# Designing a minibinder for a Sandaracinus thioesterase family protein

Our target is the 4-hydroxybenzoyl-CoA thioesterase family active site protein from Sandaracinus amylolyticus.

Target sequence: MLSSADAVVNRGRFVPHVPDDRTAVVRHRARVGYVDTDKAGVVHHTVYLVWMEAGRIEYLRARGVDYRRFEVERGLAMPVVEANLAYRSPARFDDEVVIETWVSSVTRARIVFEARVLRDGEVLCEGAITTAVVHLAEARPVSVPEELRDACS

Starting binder sequence: PGPGELLLRIEVDFVSEGEPKTAILEKIVKKSSLRAAFGEPLAFTDQVLRQNPRGITSLRVRTEFTS

Modelled complex:
Amino acid sequence: MLSSADAVVNRGRFVPHVPDDRTAVVRHRARVGYVDTDKAGVVHHTVYLVWMEAGRIEYLRARGVDYRRFEVERGLAMPVVEANLAYRSPARFDDEVVIETWVSSVTRARIVFEARVLRDGEVLCEGAITTAVVHLAEARPVSVPEELRDACS
Amino acid sequence: PGPGELLLRIEVDFVSEGEPKTAILEKIVKKSSLRAAFGEPLAFTDQVLRQNPRGITSLRVRTEFTS
Repeated sequence: MLSSADAVVNRGRFVPHVPDDRTAVVRHRARVGYVDTDKAGVVHHTVYLVWMEAGRIEYLRARGVDYRRFEVERGLAMPVVEANLAYRSPARFDDEVVIETWVSSVTRARIVFEARVLRDGEVLCEGAITTAVVHLAEARPVSVPEELRDACS
Repeated sequence: PGPGELLLRIEVDFVSEGEPKTAILEKIVKKSSLRAAFGEPLAFTDQVLRQNPRGITSLRVRTEFTS
């Protein structure tokens, strides 16, 4: 065997650290519709990624960066290059969830967004999404531009 | 991967018949499709969920860029 059971068990687990400064956390809400669920009314796992994507866009907006204009005016995109999520409990039809989003790290080349999805204070899903910045037309990675770095600092 | 390509790797942990399992997809995608490739983790995860309804416990997605 090339890897141990310990390595496999521990690789995907990530627990975000909510900032002590709650003003660093950007929040938005979503109401679960049937489109989000399976036949039993349980939210599809992929919907959490959609909610977290919206959370990143709202985070940047709250920090003065309009992501659509960023793409159009700078010719850049911020694609996901790594995601690490834990699914704790399912959301269901007609739940109202709060998505909390913050940045835990900005390096030369990457931004790590952390997020939680909550229902009435209960954490349903949480994790970290790492993005890069790329030239949109060439799909070539670039350093995180000052505009994003400032917004995420 | 060759010039203009990148490796997409998706790992999904789930429980099947009481046993923890991991499903893995690796796919070579073109760098020119990077925004379109953003949806690949969503599609793969949904496929695994539909085949394994007992629940996903974690998701790991990674891409590797080349110069």

Every structure here, and every judgment that binding rises, falls or holds, is computed rather than measured.

## The helix and the edge of the sheet

We begin with Q47R, in the binder's helix, where the glutamine has no consistent contact with the target. Our computational screen predicts that this substitution leaves binding about unchanged. The arginine finds no partner either, so the added charge probably has little to act on. The starting design remains the parent sequence.

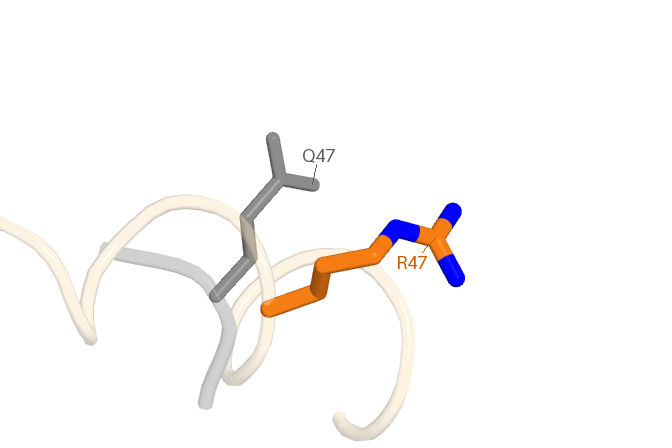
Q47R, with the old side chain in gray and the new in orange; target residues, blue in these close-ups, are too distant to appear here. Only one of the repeated predictions is pictured each time, with dashes for its possible hydrogen bonds; the text goes by what most predictions agree on, which may be fewer bonds.

Now take R62E, on the binder's third strand, where the arginine just grazes target V81 and E82. The substitution is predicted to be unfavorable for binding. The variant has no reliable placement on the target, so we cannot describe its contacts. Putting a negative charge beside E82 plausibly causes repulsion, and we keep the arginine.

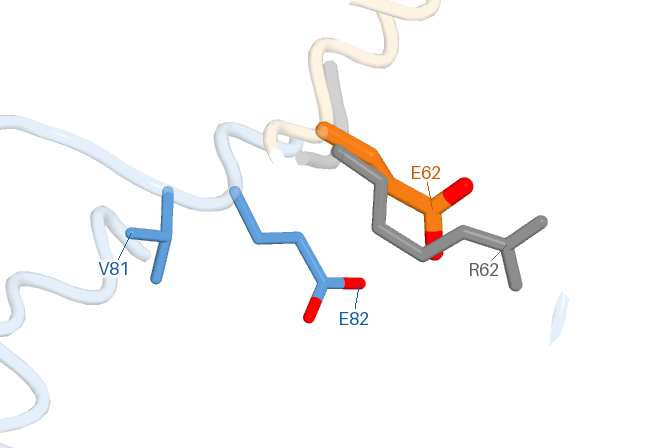
R62E beside target V81 and E82.

Back on the helix, R50A shortens an arginine that makes no lasting contact with the target. Here is the prediction for R50A: binding is up. The alanine makes no lasting contact either, but binder F38 now rests against target L49, and binder D46 forms a hydrogen bond to target H45. The benefit seems indirect: a small residue that favors helices may let its neighbors settle against the target. This variant becomes the parent sequence.

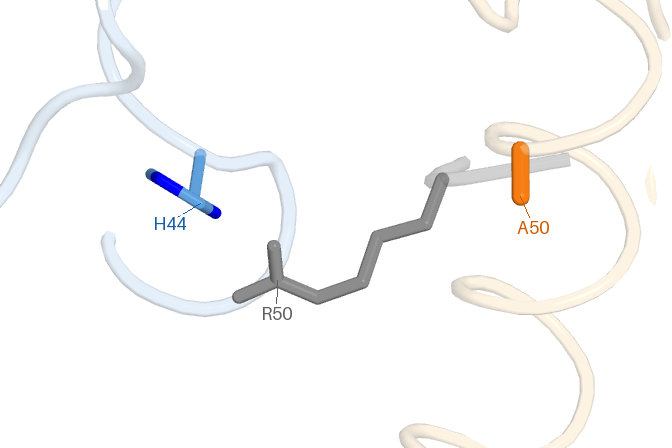
R50A near target H44.

## The loop and the binder's strands

I56L sits in the loop before the third strand, where the isoleucine lies against target H45 and Y87. There is reason to expect that it makes binding neither stronger nor weaker. Leucine keeps both partners, as we might anticipate from a hydrophobic residue of the same size. Binder R54 also gains a salt bridge to target D38 and a contact with V42, without a clear overall benefit. We keep I56.

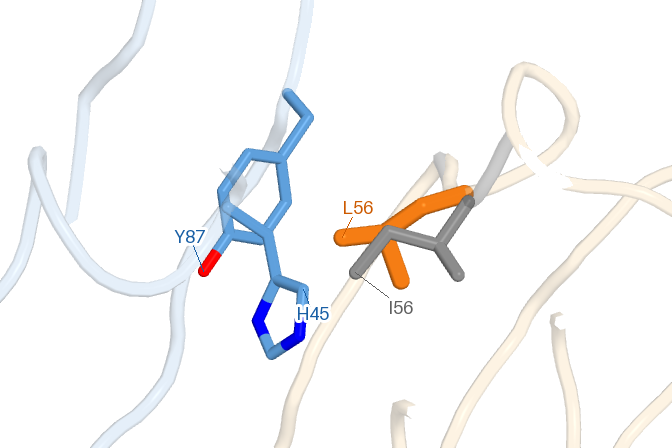
I56L against target H45 and Y87.

With R62Y we return to the arginine that skims target V81 and E82. In the model, the sequence containing R62Y binds about as tightly as the parent sequence. The tyrosine leans on E82, the binder repositions, and the hydrogen bond from binder D46 to target H45 disappears. A large neutral side chain can apparently stand in here, so a positive charge is not essential. The arginine stays.

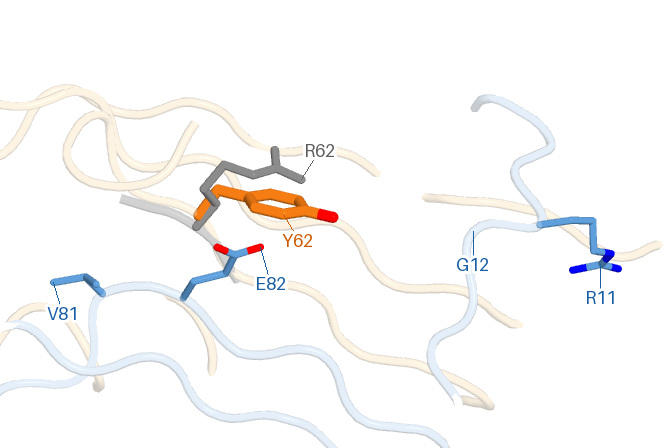
R62Y with target R11, G12, V81 and E82.

E11R reverses a charge on the binder's first strand, at a glutamate with no persistent target contact. Our screen predicts that it strengthens binding by a large margin. The new arginine has no persistent partner either, yet the binder sits differently. Binder K31 and L34 now meet target A139, and F38 gains target A77 while leaving L49 and V80. Binder T45 loses its contact with target H45.

Local contacts do not explain this gain, though the charge reversal may favor the new arrangement indirectly. The parent sequence now carries both R50A and E11R.

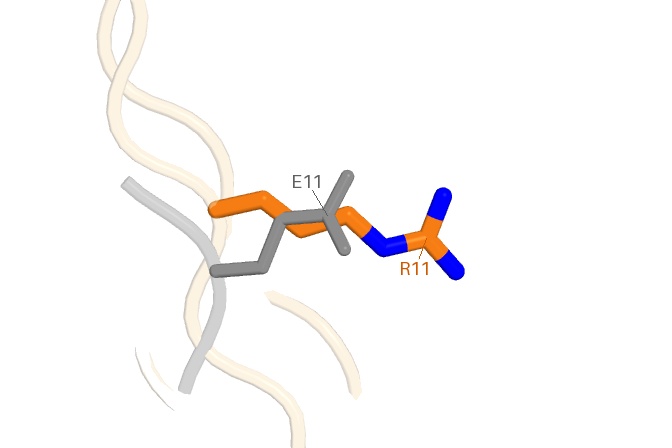
E11R, with the old binder overlaid on the new pose and no target residue near enough to show.

On the third strand, S58W replaces a serine that only brushes target V9, L85 and Y87. It is predicted to be neutral for binding. The tryptophan reaches target A7 and R11, while the salt bridge to target E82 passes from binder R60 to R62. Covering more surface evidently need not improve a design, and we retain the serine.

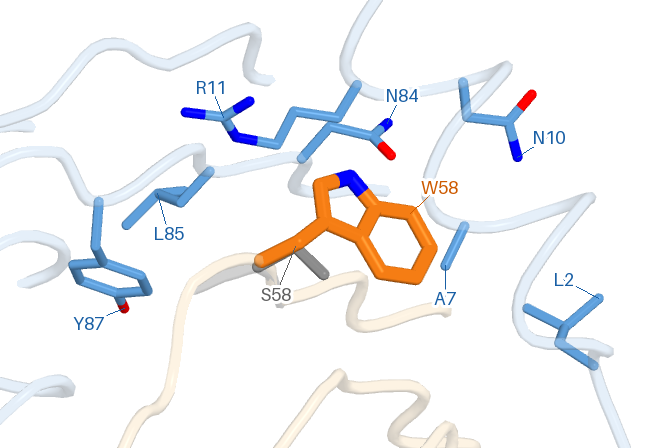
S58W among target residues including A7, R11, L85 and Y87.

## The hydrophobic patch and the paired strand

Next is F38I, in the helix, where the phenylalanine nestles among target A77, P79, V134 and L136. The computed call for F38I is that binding is flat. Isoleucine holds on to P79 alone, but binder L34 picks up target L136. That neighbor may make up for some of what the ring covered. The parent sequence keeps F38.

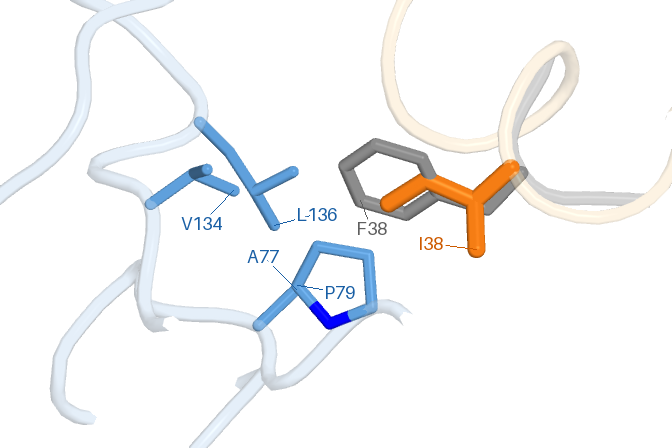
F38I with target A77, P79, V134 and L136.

R60K changes a third-strand arginine that lies across target E82 and N84 and forms a salt bridge with E82. We can expect binding to be neither stronger nor weaker with this substitution. Lysine preserves the contacts and the positive charge, but not the salt bridge. That particular pairing therefore seems dispensable when a long, basic side chain remains. We stay with R60.

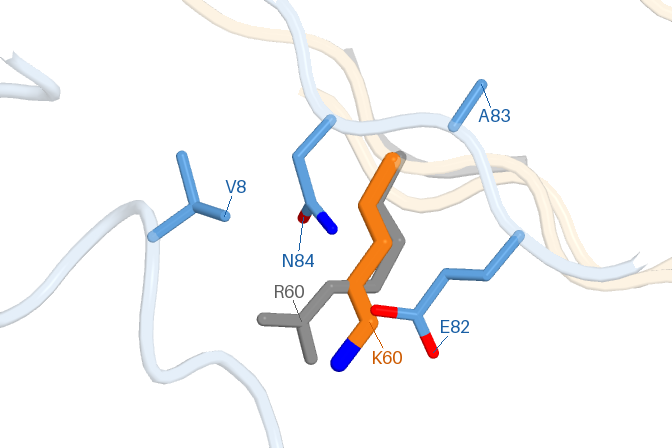
R60K near target V8, E82, A83 and N84.

We now revisit I56L, this time with E11R present and the loop isoleucine still against target H45 and Y87. The sequence containing I56L is predicted to bind with essentially unchanged tightness. Leucine again touches both residues. Seeing this in both backgrounds suggests that the site accepts either branching pattern. I56 remains.

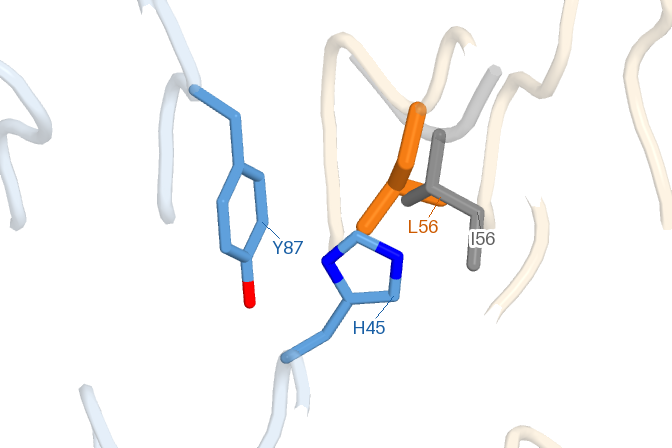
I56L in the E11R background, beside target H45 and Y87.

Consider L59I. This third-strand leucine contacts target Y87, and its backbone is hydrogen-bonded to that of target L85. In our computational screen, the substitution is predicted to leave binding much as it is. Isoleucine keeps both interactions and adds packing against L85. The strand pairing probably matters more than the exact hydrophobic shape, and we keep the leucine.

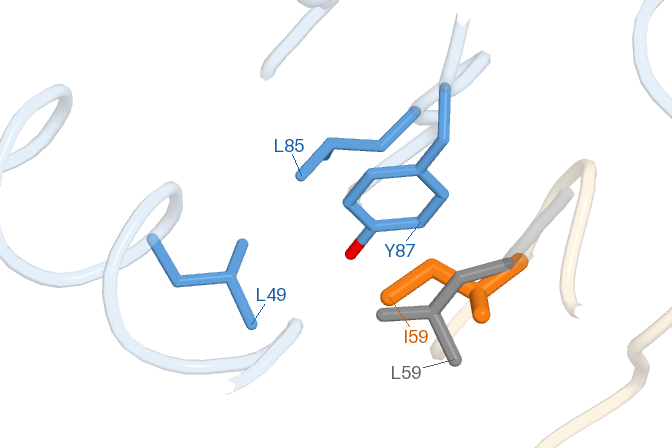
L59I with target L49, L85 and Y87.

## Around A139, L49 and E82

L6I lies on the binder's first strand, where the leucine makes only glancing contact with target A139. This substitution comes out as neutral for predicted binding. The isoleucine's contact is just as faint, so rearranging the side chain probably changes little at the interface. The parent sequence stands.

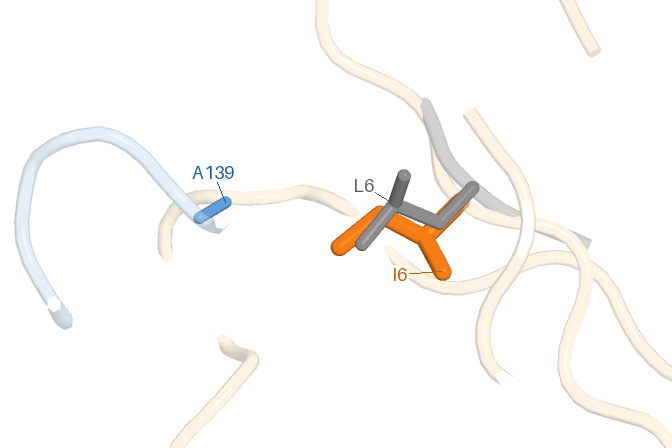
L6I near target A139.

In the helix, L42I alters a leucine that rests on target T46 and L49. Here is the modelled call: binding is level. Isoleucine retains L49 but lets go of T46, which suggests that this hydrophobic contact tolerates a somewhat different fit. We continue with L42.

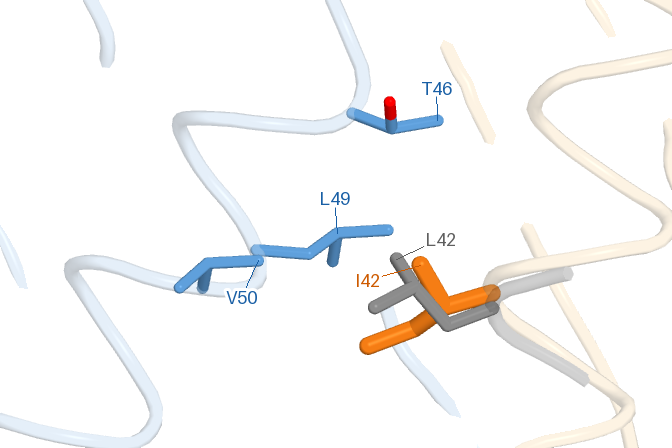
L42I facing target T46, L49 and V50.

R62G removes the side chain from a third-strand arginine that, in the present parent sequence, lies against target E82. There is reason to expect that this makes binding far weaker. Glycine scarcely reaches V81 and E82, and the binder moves on the target.

Taken with the glutamate and tyrosine variants, this suggests that position 62 needs a substantial side chain without a negative charge. Glycine also makes a backbone more flexible, which could loosen a strand whose neighboring residues pair with the target. R62 stays.

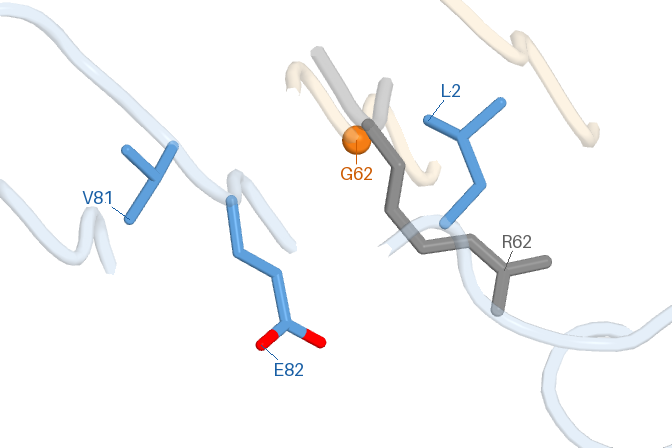
R62G with target L2, V81 and E82.

## The ends of the interface

T57I is near the start of the third strand, where the threonine shares a backbone hydrogen bond with target Y87. The sequence containing T57I is expected to bind about as tightly as before. Isoleucine preserves that bond and adds a contact with target G12. Both side chains branch close to the backbone and suit a strand, which may explain the tolerance. We retain T57.

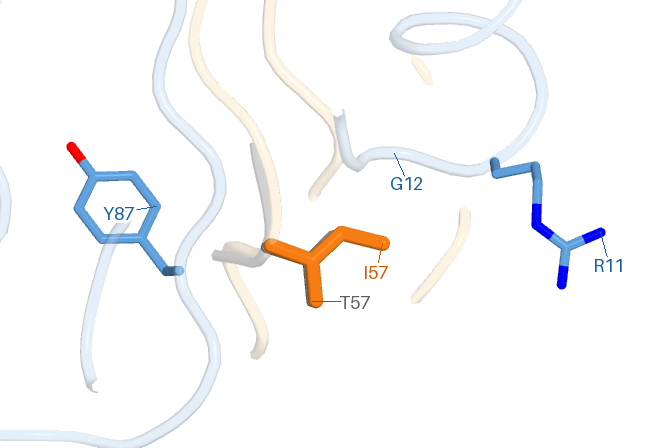
T57I near target R11, G12 and Y87.

In the preceding loop, P53Y replaces a proline that comes just within reach of target H45. Our screen predicts no appreciable change in binding. Despite its size, the tyrosine establishes no regular contact, so this position probably contributes little directly. The proline remains in the parent sequence.

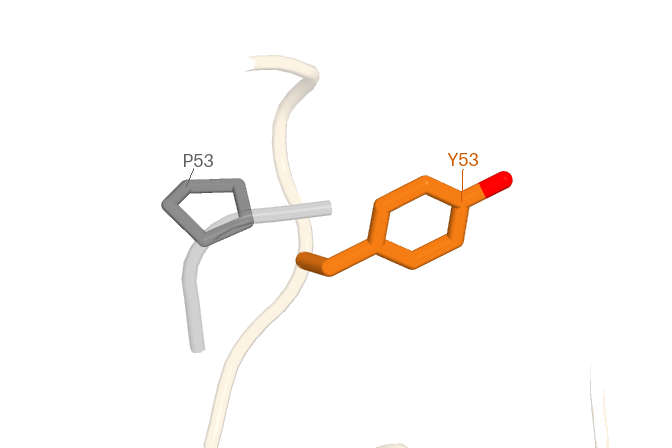
P53Y, with no target residue close enough to appear.

At the far end of the helix, L34V shortens a leucine that sits against target A139. By our calculations, the substitution is neutral for binding. Valine still reaches A139, so a smaller hydrophobic side chain appears sufficient. We leave L34 in place.

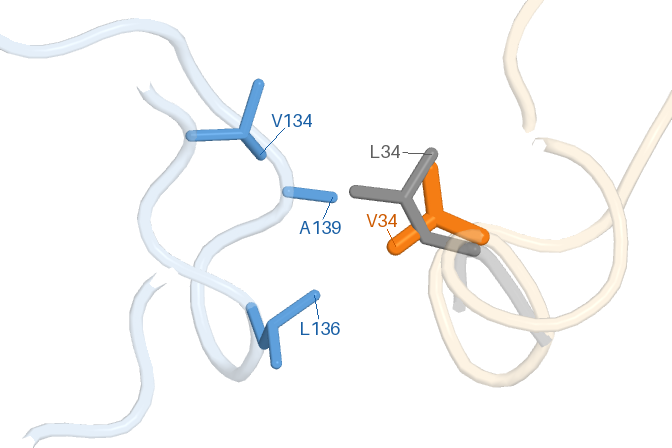
L34V with target V134, L136 and A139.

L59V takes us back to the third-strand leucine that touches target Y87 and pairs through its backbone with target L85. The prediction for L59V: binding is flat. Valine maintains both interactions. Together with the isoleucine variant, this supports the idea that several branched hydrophobic residues can serve here. The parent sequence keeps L59.

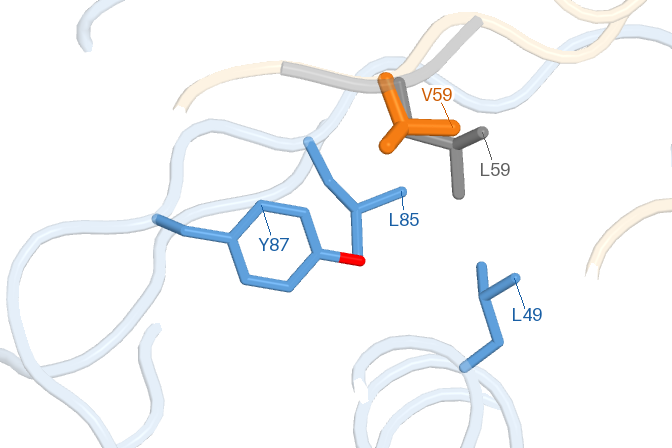
L59V beside target L49, L85 and Y87.

## What the target asks of a binder

The best design overall carries R50A and E11R. Its predicted binding is far better than that of the starting design, and its interface is modelled with confidence.

Final binder sequence: PGPGELLLRIRVDFVSEGEPKTAILEKIVKKSSLRAAFGEPLAFTDQVLAQNPRGITSLRVRTEFTS

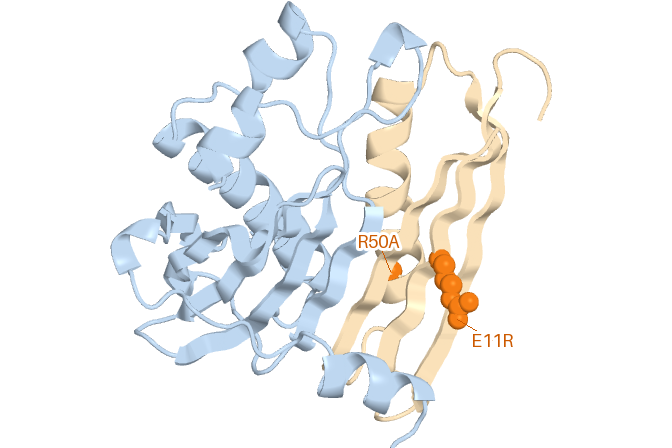
The final complex, with the target in pale blue, the binder in pale orange and the side chains changed from the start as orange spheres.

The predictions favor a binder that lays a strand alongside the target's. Binder T57, L59, V61 and T63 form backbone hydrogen bonds with target Y87, L85, A83 and V81, respectively. Branched hydrophobic residues suit binder positions 56 and 59, next to target Y87. Near target E82, arginine or lysine serves at position 60, and arginine or tyrosine at 62.

Beside that strand, the models favor a helix with hydrophobic side chains at positions 34, 38 and 42, with some freedom of shape. These cover target A139, the patch around P79 and V134, and L49. Polar contacts accompany them: binder R35 forms a salt bridge with target E71, and binder D46 hydrogen-bonds to target T46, though neither position is varied here.

The predictions also favor alanine at binder position 50 and arginine at 11. Neither holds a direct contact, so positions away from the touching surfaces deserve attention, while extra contacts from residues such as W58 or I57 bring no clear predicted gain. What the models advise against is glutamate at binder position 62 and, above all, glycine there.